The target is an ESAT-6-like protein from Rhodococcus sp. EPR-157.

Target sequence: MGEFAVELTDIENLVVRLRDMIDAVDRIVSELDSVASAVLSQWTGSAADAYAAAHADWLTSAHDLTVEITNVRIRAQQAQSSYVDSISTNLKMLGRI

Starting minibinder sequence: DLEKALRRYRRLKAAAATLESIVDGGDDSGPGAELREVIENTIEMLSELEEQLEELVDEEDDS

Computed backbone of the complex, before any changes:
Amino acid sequence: MGEFAVELTDIENLVVRLRDMIDAVDRIVSELDSVASAVLSQWTGSAADAYAAAHADWLTSAHDLTVEITNVRIRAQQAQSSYVDSISTNLKMLGRI
Amino acid sequence: DLEKALRRYRRLKAAAATLESIVDGGDDSGPGAELREVIENTIEMLSELEEQLEELVDEEDDS
């Protein structure tokens, strides 16, 4: 039972760290997008056009990252639920017929 | 998986470096300076998050 408790703690730490990473990425994206939108409303020229194109690629990359981290978090939460169910079943078998 | 997420972080950081490169040729004052500062902060924050994810990948490989 000690090994199961350690594994649940490791999964809980992973889920928390992944959630914090998602929140940090979302915050970074929102801040840069807000400032970039304001600057691009006043900025013209070939450098501004290059920035706008690169910013769109950056947003796509941020979305792809958030999706991948979310997928990992979901898998970790599913593993957490399976461990809890396994512990409950084992306790019932040990404590009941 | 975590390694795929790490590759996504590195791509995102490279894209942010491209943004920094474009604005470095511009004016150091006014609205462009604020954008440049936010991009620099973004790169720093992404580097910190990349370190955290690398740590998780190393923990998975230690199994």
């Amino acid at each position: 039972m000690g090994e199961f408790a350690v594994e649940l703690t490791d999964i809980e730490n992973l889920v928390v760290r992944l959630r914090d990473m998602i929140d940090a990425v979302d915050r970074i994206v929102s801040e840069l997008d807000s400032v970039a939108s304001a600057v691009l409303s006043q900025w013209t020229g070939s450098a501004a056009d290059a920035y706008a194109a690169a910013h769109a690629d950056w947003l796509t990359s941020a979305h792809d990252l958030t999706v991948e981290i979310t997928n990992v978090r979901i898998r970790a939460q599913q593993a957490q639920s399976s461990y809890v169910d396994s512990i409950s079943t084992n306790l019932k078998m040990l404590g009941r017929i | 998986d975590l390694e795929k997420a790490l590759r996504r972080y590195r791509r995102l950081k490279a894209a942010a470096a491209t943004l920094e490169s474009i604005v470095d040729g511009g004016d150091d004052s006014g609205p462009g300076a604020e954008l440049r500062e936010v991009i620099e902060n973004t790169i720093e924050m992404l580097s910190e998050l990349e370190e955290q994810l690398e740590e998780l990948v190393d923990e998975e490989d230690d199994s």

All structures and binding outcomes here are computed predictions, not measurements.

Introducing Ile22 to Leu and Glu59 to Gln in the binder is predicted to lower binding. Leu22, in the first helix, rests against the target's Ala50 and Tyr51, as isoleucine does. Gln59, in the second, only grazes the target's Arg17, where glutamate forms a salt bridge. The lost charge pair is a plausible cause, though neither change is tested alone. The starting design remains the baseline.

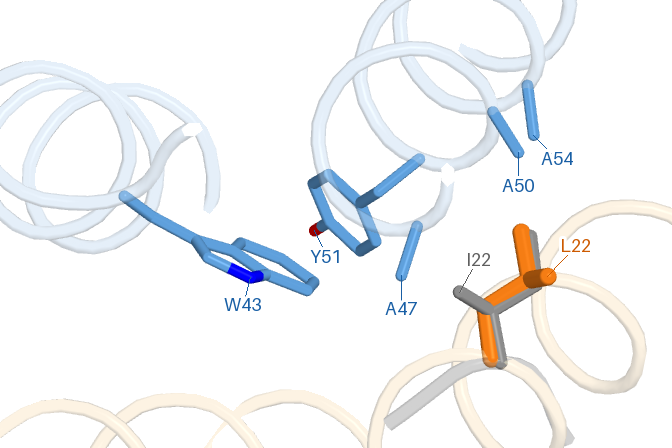
Binder Ile22 to Leu, with the old side chain in gray, the new one in orange, and target residues including Ala50 and Tyr51 in blue. The close-ups each come from a single predicted structure, whose polar contacts are dashed; the discussion ignores those that don't recur across predictions.

Modeling suggests that, on changing Ile39 to Leu, the binder retains about the same affinity. This second-helix side chain trades contact with the target's Tyr51 for contact with its Leu32, and the binder's Leu12 gains a backbone hydrogen bond to target Trp58. One hydrophobic contact seems to stand in for another, and the change is not kept.

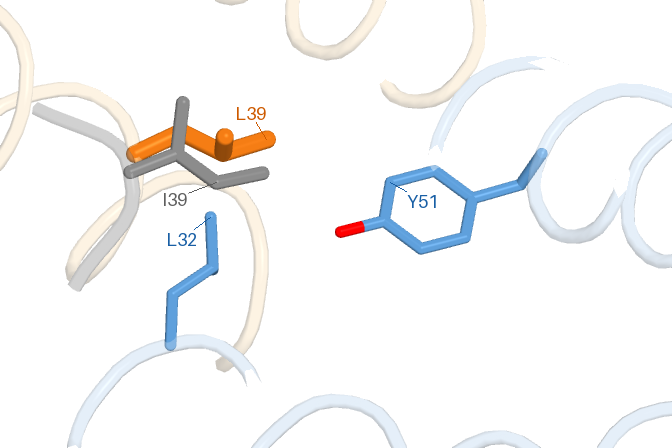
Binder Ile39 to Leu, with the target's Leu32 and Tyr51.

As a variant of the baseline, the Leu35 to Tyr design is predicted to be a far weaker binder. Leu35, in the second helix, nestles among the target's Val35, Ala36, Val39 and Tyr51. The variant cannot be placed reliably on the target, so its contacts are unknown. A rigid ring with a polar tip may simply not fit this hydrophobic pocket.

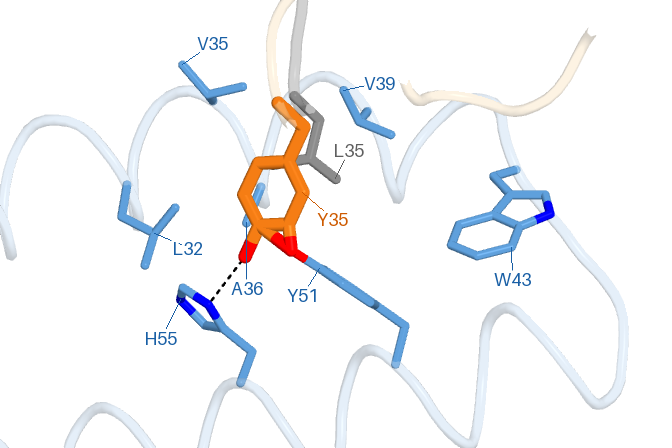
Binder Leu35 to Tyr, among target residues including Val35, Ala36, Val39 and Tyr51.

Given Ile22 to Phe, predicted binding drops. The ring keeps the contacts with the target's Ala50 and Tyr51 and adds its Ala54, but the binder's neighboring Val23 loses its hold on Tyr51. The extra bulk may disturb more packing than it contributes.

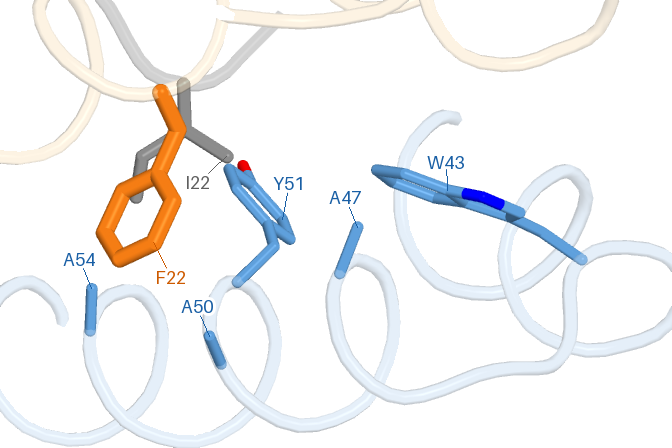
Binder Ile22 to Phe, near the target's Ala50, Tyr51 and Ala54.

Introducing Leu2 to Trp and Leu19 to Val is expected to lower binding sharply. In the baseline's first helix, Leu2 touches the target's Val72, while Leu19 sits among its Tyr51, Ala54, His55 and Trp58. No dependable complex emerges for this design. Valine could underfill its pocket, or tryptophan could crowd the end of the interface, and the two effects cannot be separated.

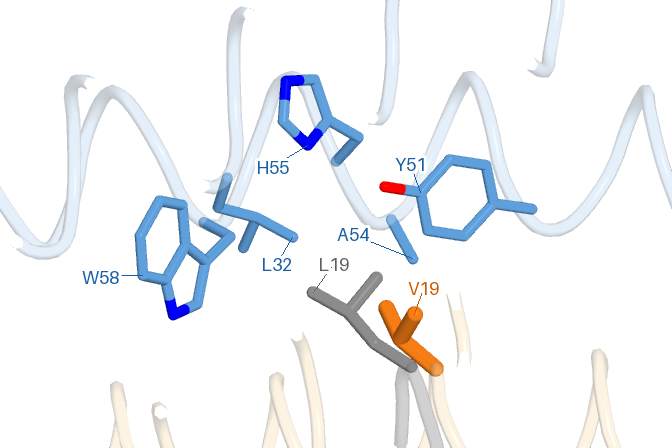
Binder Leu19 to Val, with the target's Tyr51, Ala54, His55 and Trp58.

Modeling suggests that, with Glu55 to Pro and Glu59 to Tyr, the binder loses affinity. Both glutamates form salt bridges from the second helix to the target's Arg17, and neither replacement stays in contact with the target. Binder Ile39 also leaves target Tyr51. Losing both charges probably hurts, and proline, which lacks a backbone amide hydrogen, may also unsettle the helix.

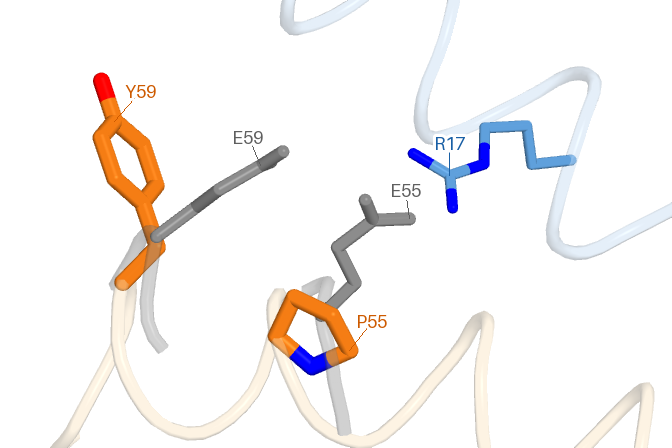
Binder Glu55 to Pro and Glu59 to Tyr, with the target's Arg17.

As a variant of the baseline, the Gln52 to Tyr design is computed to be a weaker binder. Glutamine at this second-helix position only brushes the target's Arg17 and Met21, whereas tyrosine lies against both and hydrogen-bonds to Arg17. Elsewhere, binder Tyr9 loses touch with target Ile69. The local contacts look richer, so they do not explain the decline.

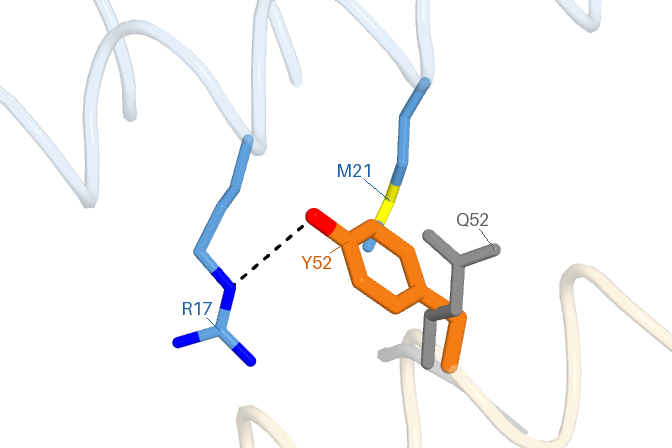
Binder Gln52 to Tyr, beside the target's Arg17 and Met21.

Given Ala5 to Leu, modeled binding drops. Alanine in the first helix hardly reaches the target, while leucine meets its Glu68, Ile69 and Val72. However, the binder's Asp1 loses its backbone hydrogen bond to Glu68, its Tyr9 leaves Ile69, and its Leu2 leaves Val72. The larger side chain appears to displace its neighbors from the very residues it gains.

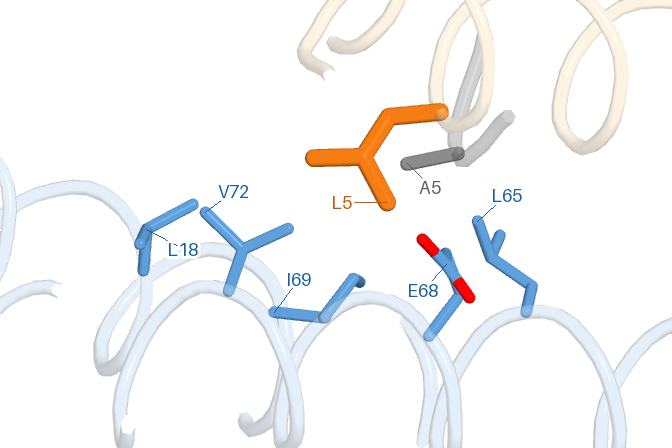
Binder Ala5 to Leu, facing the target's Glu68, Ile69 and Val72.

Introducing Ala5 to Lys and Leu53 to Ile is predicted to lower binding greatly. The baseline's Leu53 lies against the target's Met21, but the new complex is too uncertain to show contacts. Lysine may be too large for position 5, as leucine seems to be, although the beta-branched isoleucine could also sit poorly in the second helix.

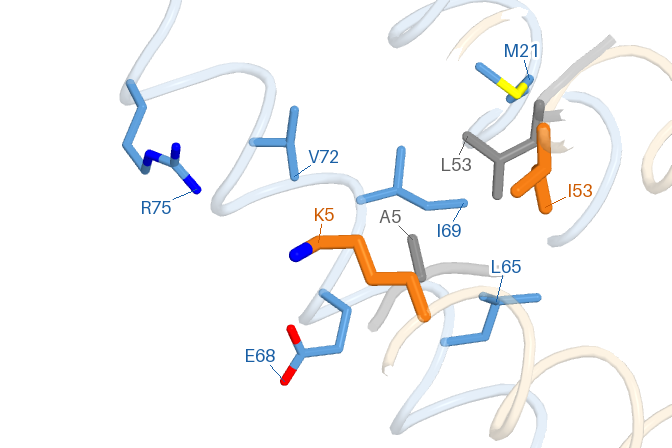
Binder Ala5 to Lys and Leu53 to Ile, with target residues including Met21, Glu68 and Ile69.

Modeling suggests that, with Leu49 to Phe and Leu56 to Gln in the second helix, the binder loses affinity. Phe49 covers the target's Met21 and Ala24 just as leucine does. Gln56 keeps the target's Leu14 but gives up its Arg17, which also loses the salt bridge from binder Glu59. Farther away, binder Asp1 and Ile39 part from target Glu68 and Tyr51, respectively. Added bulk, added polarity or both may shift how the binder sits.

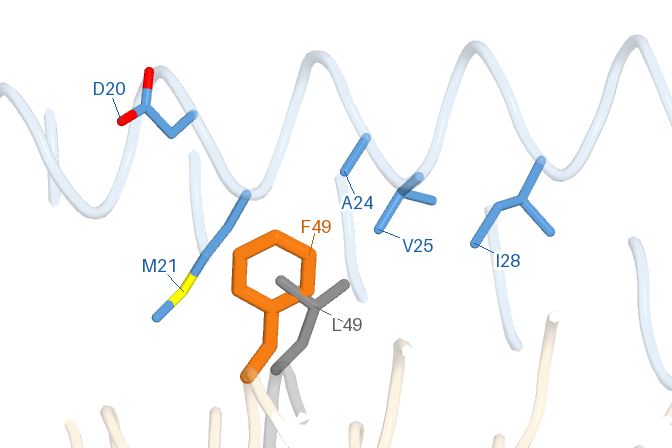
Binder Leu49 to Phe, near the target's Met21 and Ala24.

As a variant of the baseline, the Lys4 to Glu design is predicted to be a stronger binder. Both side chains lean from the first helix onto the target's Glu68. Binder Arg8 gains a hydrogen bond to the backbone of target Asp64, while binder Tyr9 leaves target Ile69. Charge pairing with Glu68 would favor lysine, so the benefit may be indirect, perhaps through the positioning of Arg8. This design becomes the baseline.

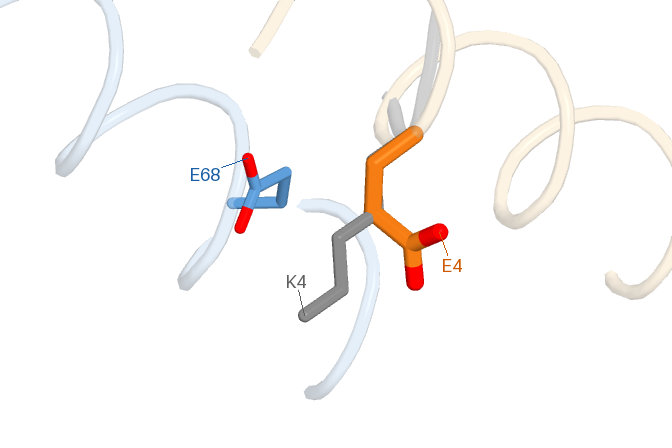
Binder Lys4 to Glu, beside the target's Glu68.

Given Leu12 to Val, predicted binding stays about level. Both first-helix residues contact the target's Trp58 and Ser61. Valine exchanges target Ala62 for Leu65 and adds a backbone hydrogen bond to Trp58. The site seems to tolerate a smaller hydrophobic residue, but the baseline keeps leucine.

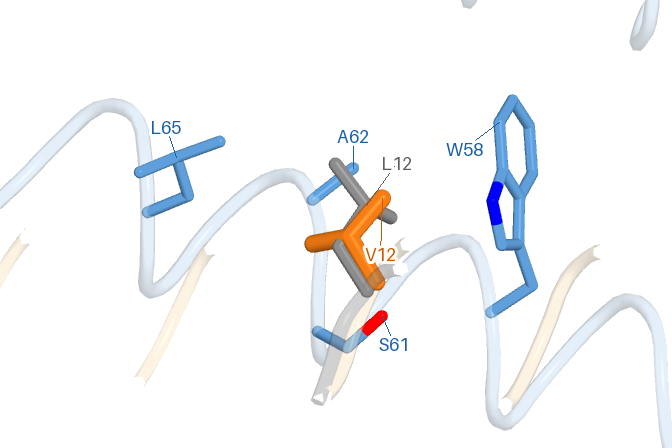
Binder Leu12 to Val, with the target's Trp58, Ser61, Ala62 and Leu65.

Introducing Leu2 to Met is expected to raise binding. Methionine holds the contact with the target's Val72 and also reaches its Leu18, although binder Leu49 slips off target Ala24. The longer, flexible side chain probably helps by spanning two hydrophobic residues where leucine meets one. Met2 joins Glu4 in the baseline.

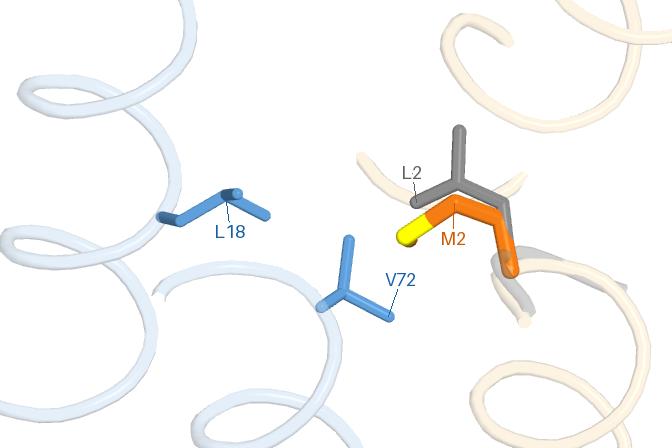
Binder Leu2 to Met, with the target's Leu18 and Val72.

Modeling suggests that, with Leu19 to Tyr and Gln52 to Ile, the binder loses much of its affinity. In the baseline, Leu19 fills the pocket between the target's Tyr51 and Trp58, and Gln52 now rests on its Met21. The variant yields no trustworthy binding arrangement. Tyrosine may overfill the pocket, but isoleucine could share the blame.

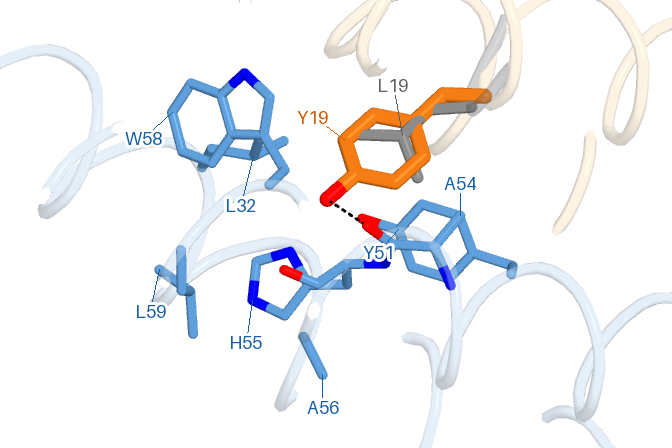
Binder Leu19 to Tyr, among the target's Tyr51, Ala54, His55 and Trp58.

As a variant of the baseline, the design with Asp1 to His and Leu19 to Met is computed to be a much weaker binder. His1, at the binder's tip, removes a negative charge near the target's Glu68 but loses the backbone hydrogen bond to it. Met19 keeps leucine's partners and reaches target Leu32, which binder Ile39 no longer touches. Methionine may compete with Ile39 for space, though either change could be responsible.

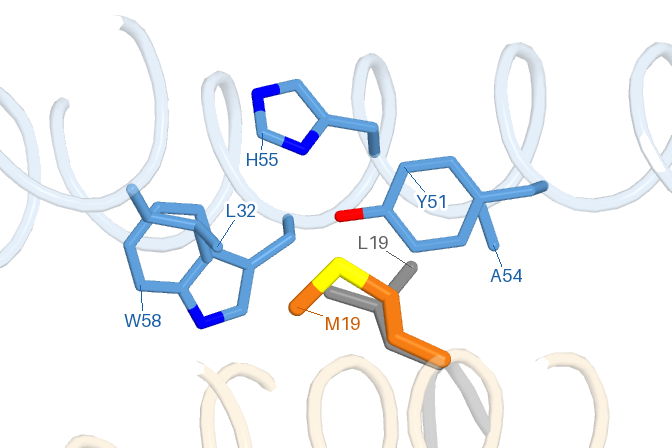
Binder Leu19 to Met, with the target's Leu32, Tyr51, His55 and Trp58.

Given Met45 to Lys and Gln52 to Glu, both in the second helix, predicted binding rises. Lys45 still lies against the target's Ile28 and adds a salt bridge to its Glu31. Glu52 likewise stays on the target's Met21 while pairing with its Arg17. Binder Pro31 and Thr42 pick up target Trp43 and Leu32, respectively, while binder Leu49 and Leu56 shed some hydrophobic contacts. Adding complementary charges while keeping local packing probably explains the gain, though neither change can be credited alone. Both enter the baseline.

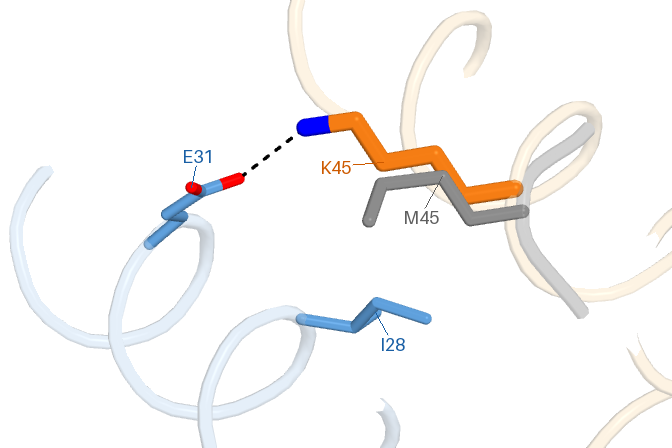
Binder Met45 to Lys, beside the target's Ile28 and Glu31.

Introducing Leu19 to Glu is predicted to lower binding steeply. Glutamate occupies leucine's pocket and even hydrogen-bonds to the target's Tyr51 and His55. Among other shifts, binder Ile39 and Thr42 both lose target Leu32. Stripping water from a carboxylate in this largely aromatic site likely costs more than the hydrogen bonds repay, and Leu19 stays.

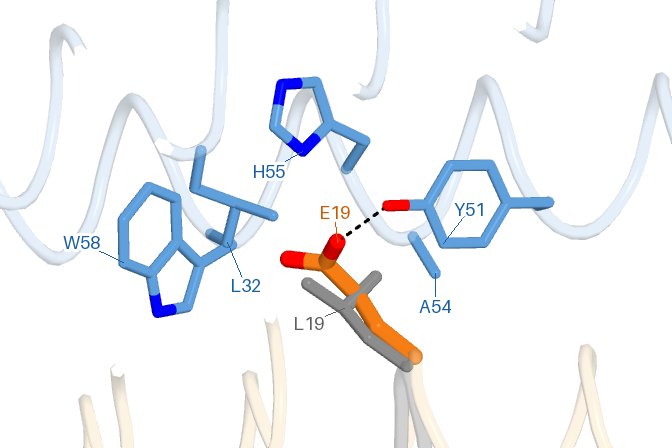
Binder Leu19 to Glu, with the target's Tyr51, His55 and Trp58.

The best design carries Leu2 to Met, Lys4 to Glu, Met45 to Lys and Gln52 to Glu. It is predicted to bind far better than the start, and its interface is modeled with confidence.

Final sequence: DMEEALRRYRRLKAAAATLESIVDGGDDSGPGAELREVIENTIEKLSELEEELEELVDEEDDS

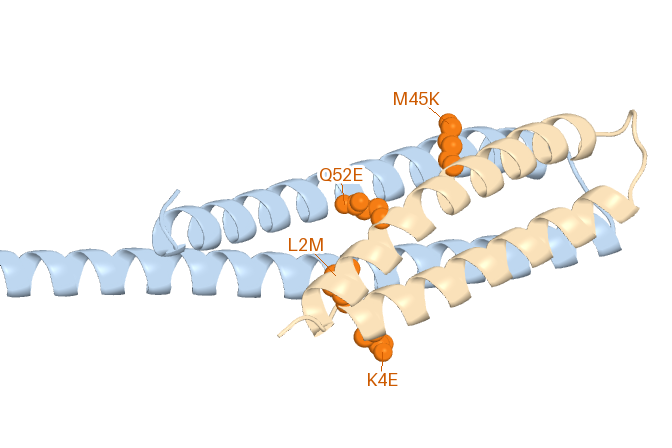
The final complex, with the target in pale blue, the binder in pale orange and the side chains that differ from the start as orange spheres.

Against this target, the predictions favor a core of medium-sized aliphatic side chains. Binder Leu19 sits among the target's Tyr51, Ala54, His55 and Trp58, and binder Leu35 covers the patch around its Val35 and Val39. Beside them, binder position 22 does best with isoleucine, while 12 accepts leucine or valine and 39 accepts isoleucine or leucine.

Around that core, the predictions favor methionine at binder position 2, reaching the target's Leu18 and Val72, and glutamate at position 4. They also favor complementary charges along the second helix, with Lys45 facing the target's Glu31 and glutamates at 52, 55 and 59 surrounding its Arg17.

They argue against aromatic rings at binder positions 22, 35 and 52, against bulk at position 5, and against a charge at position 19. Every design that replaces Leu19 fares far worse, although only glutamate is tested alone, and paired changes that remove Arg17's acidic partners also lose ground. Extra contacts are no guarantee of better predicted binding, especially when they bury a charge or push a neighbor off the target.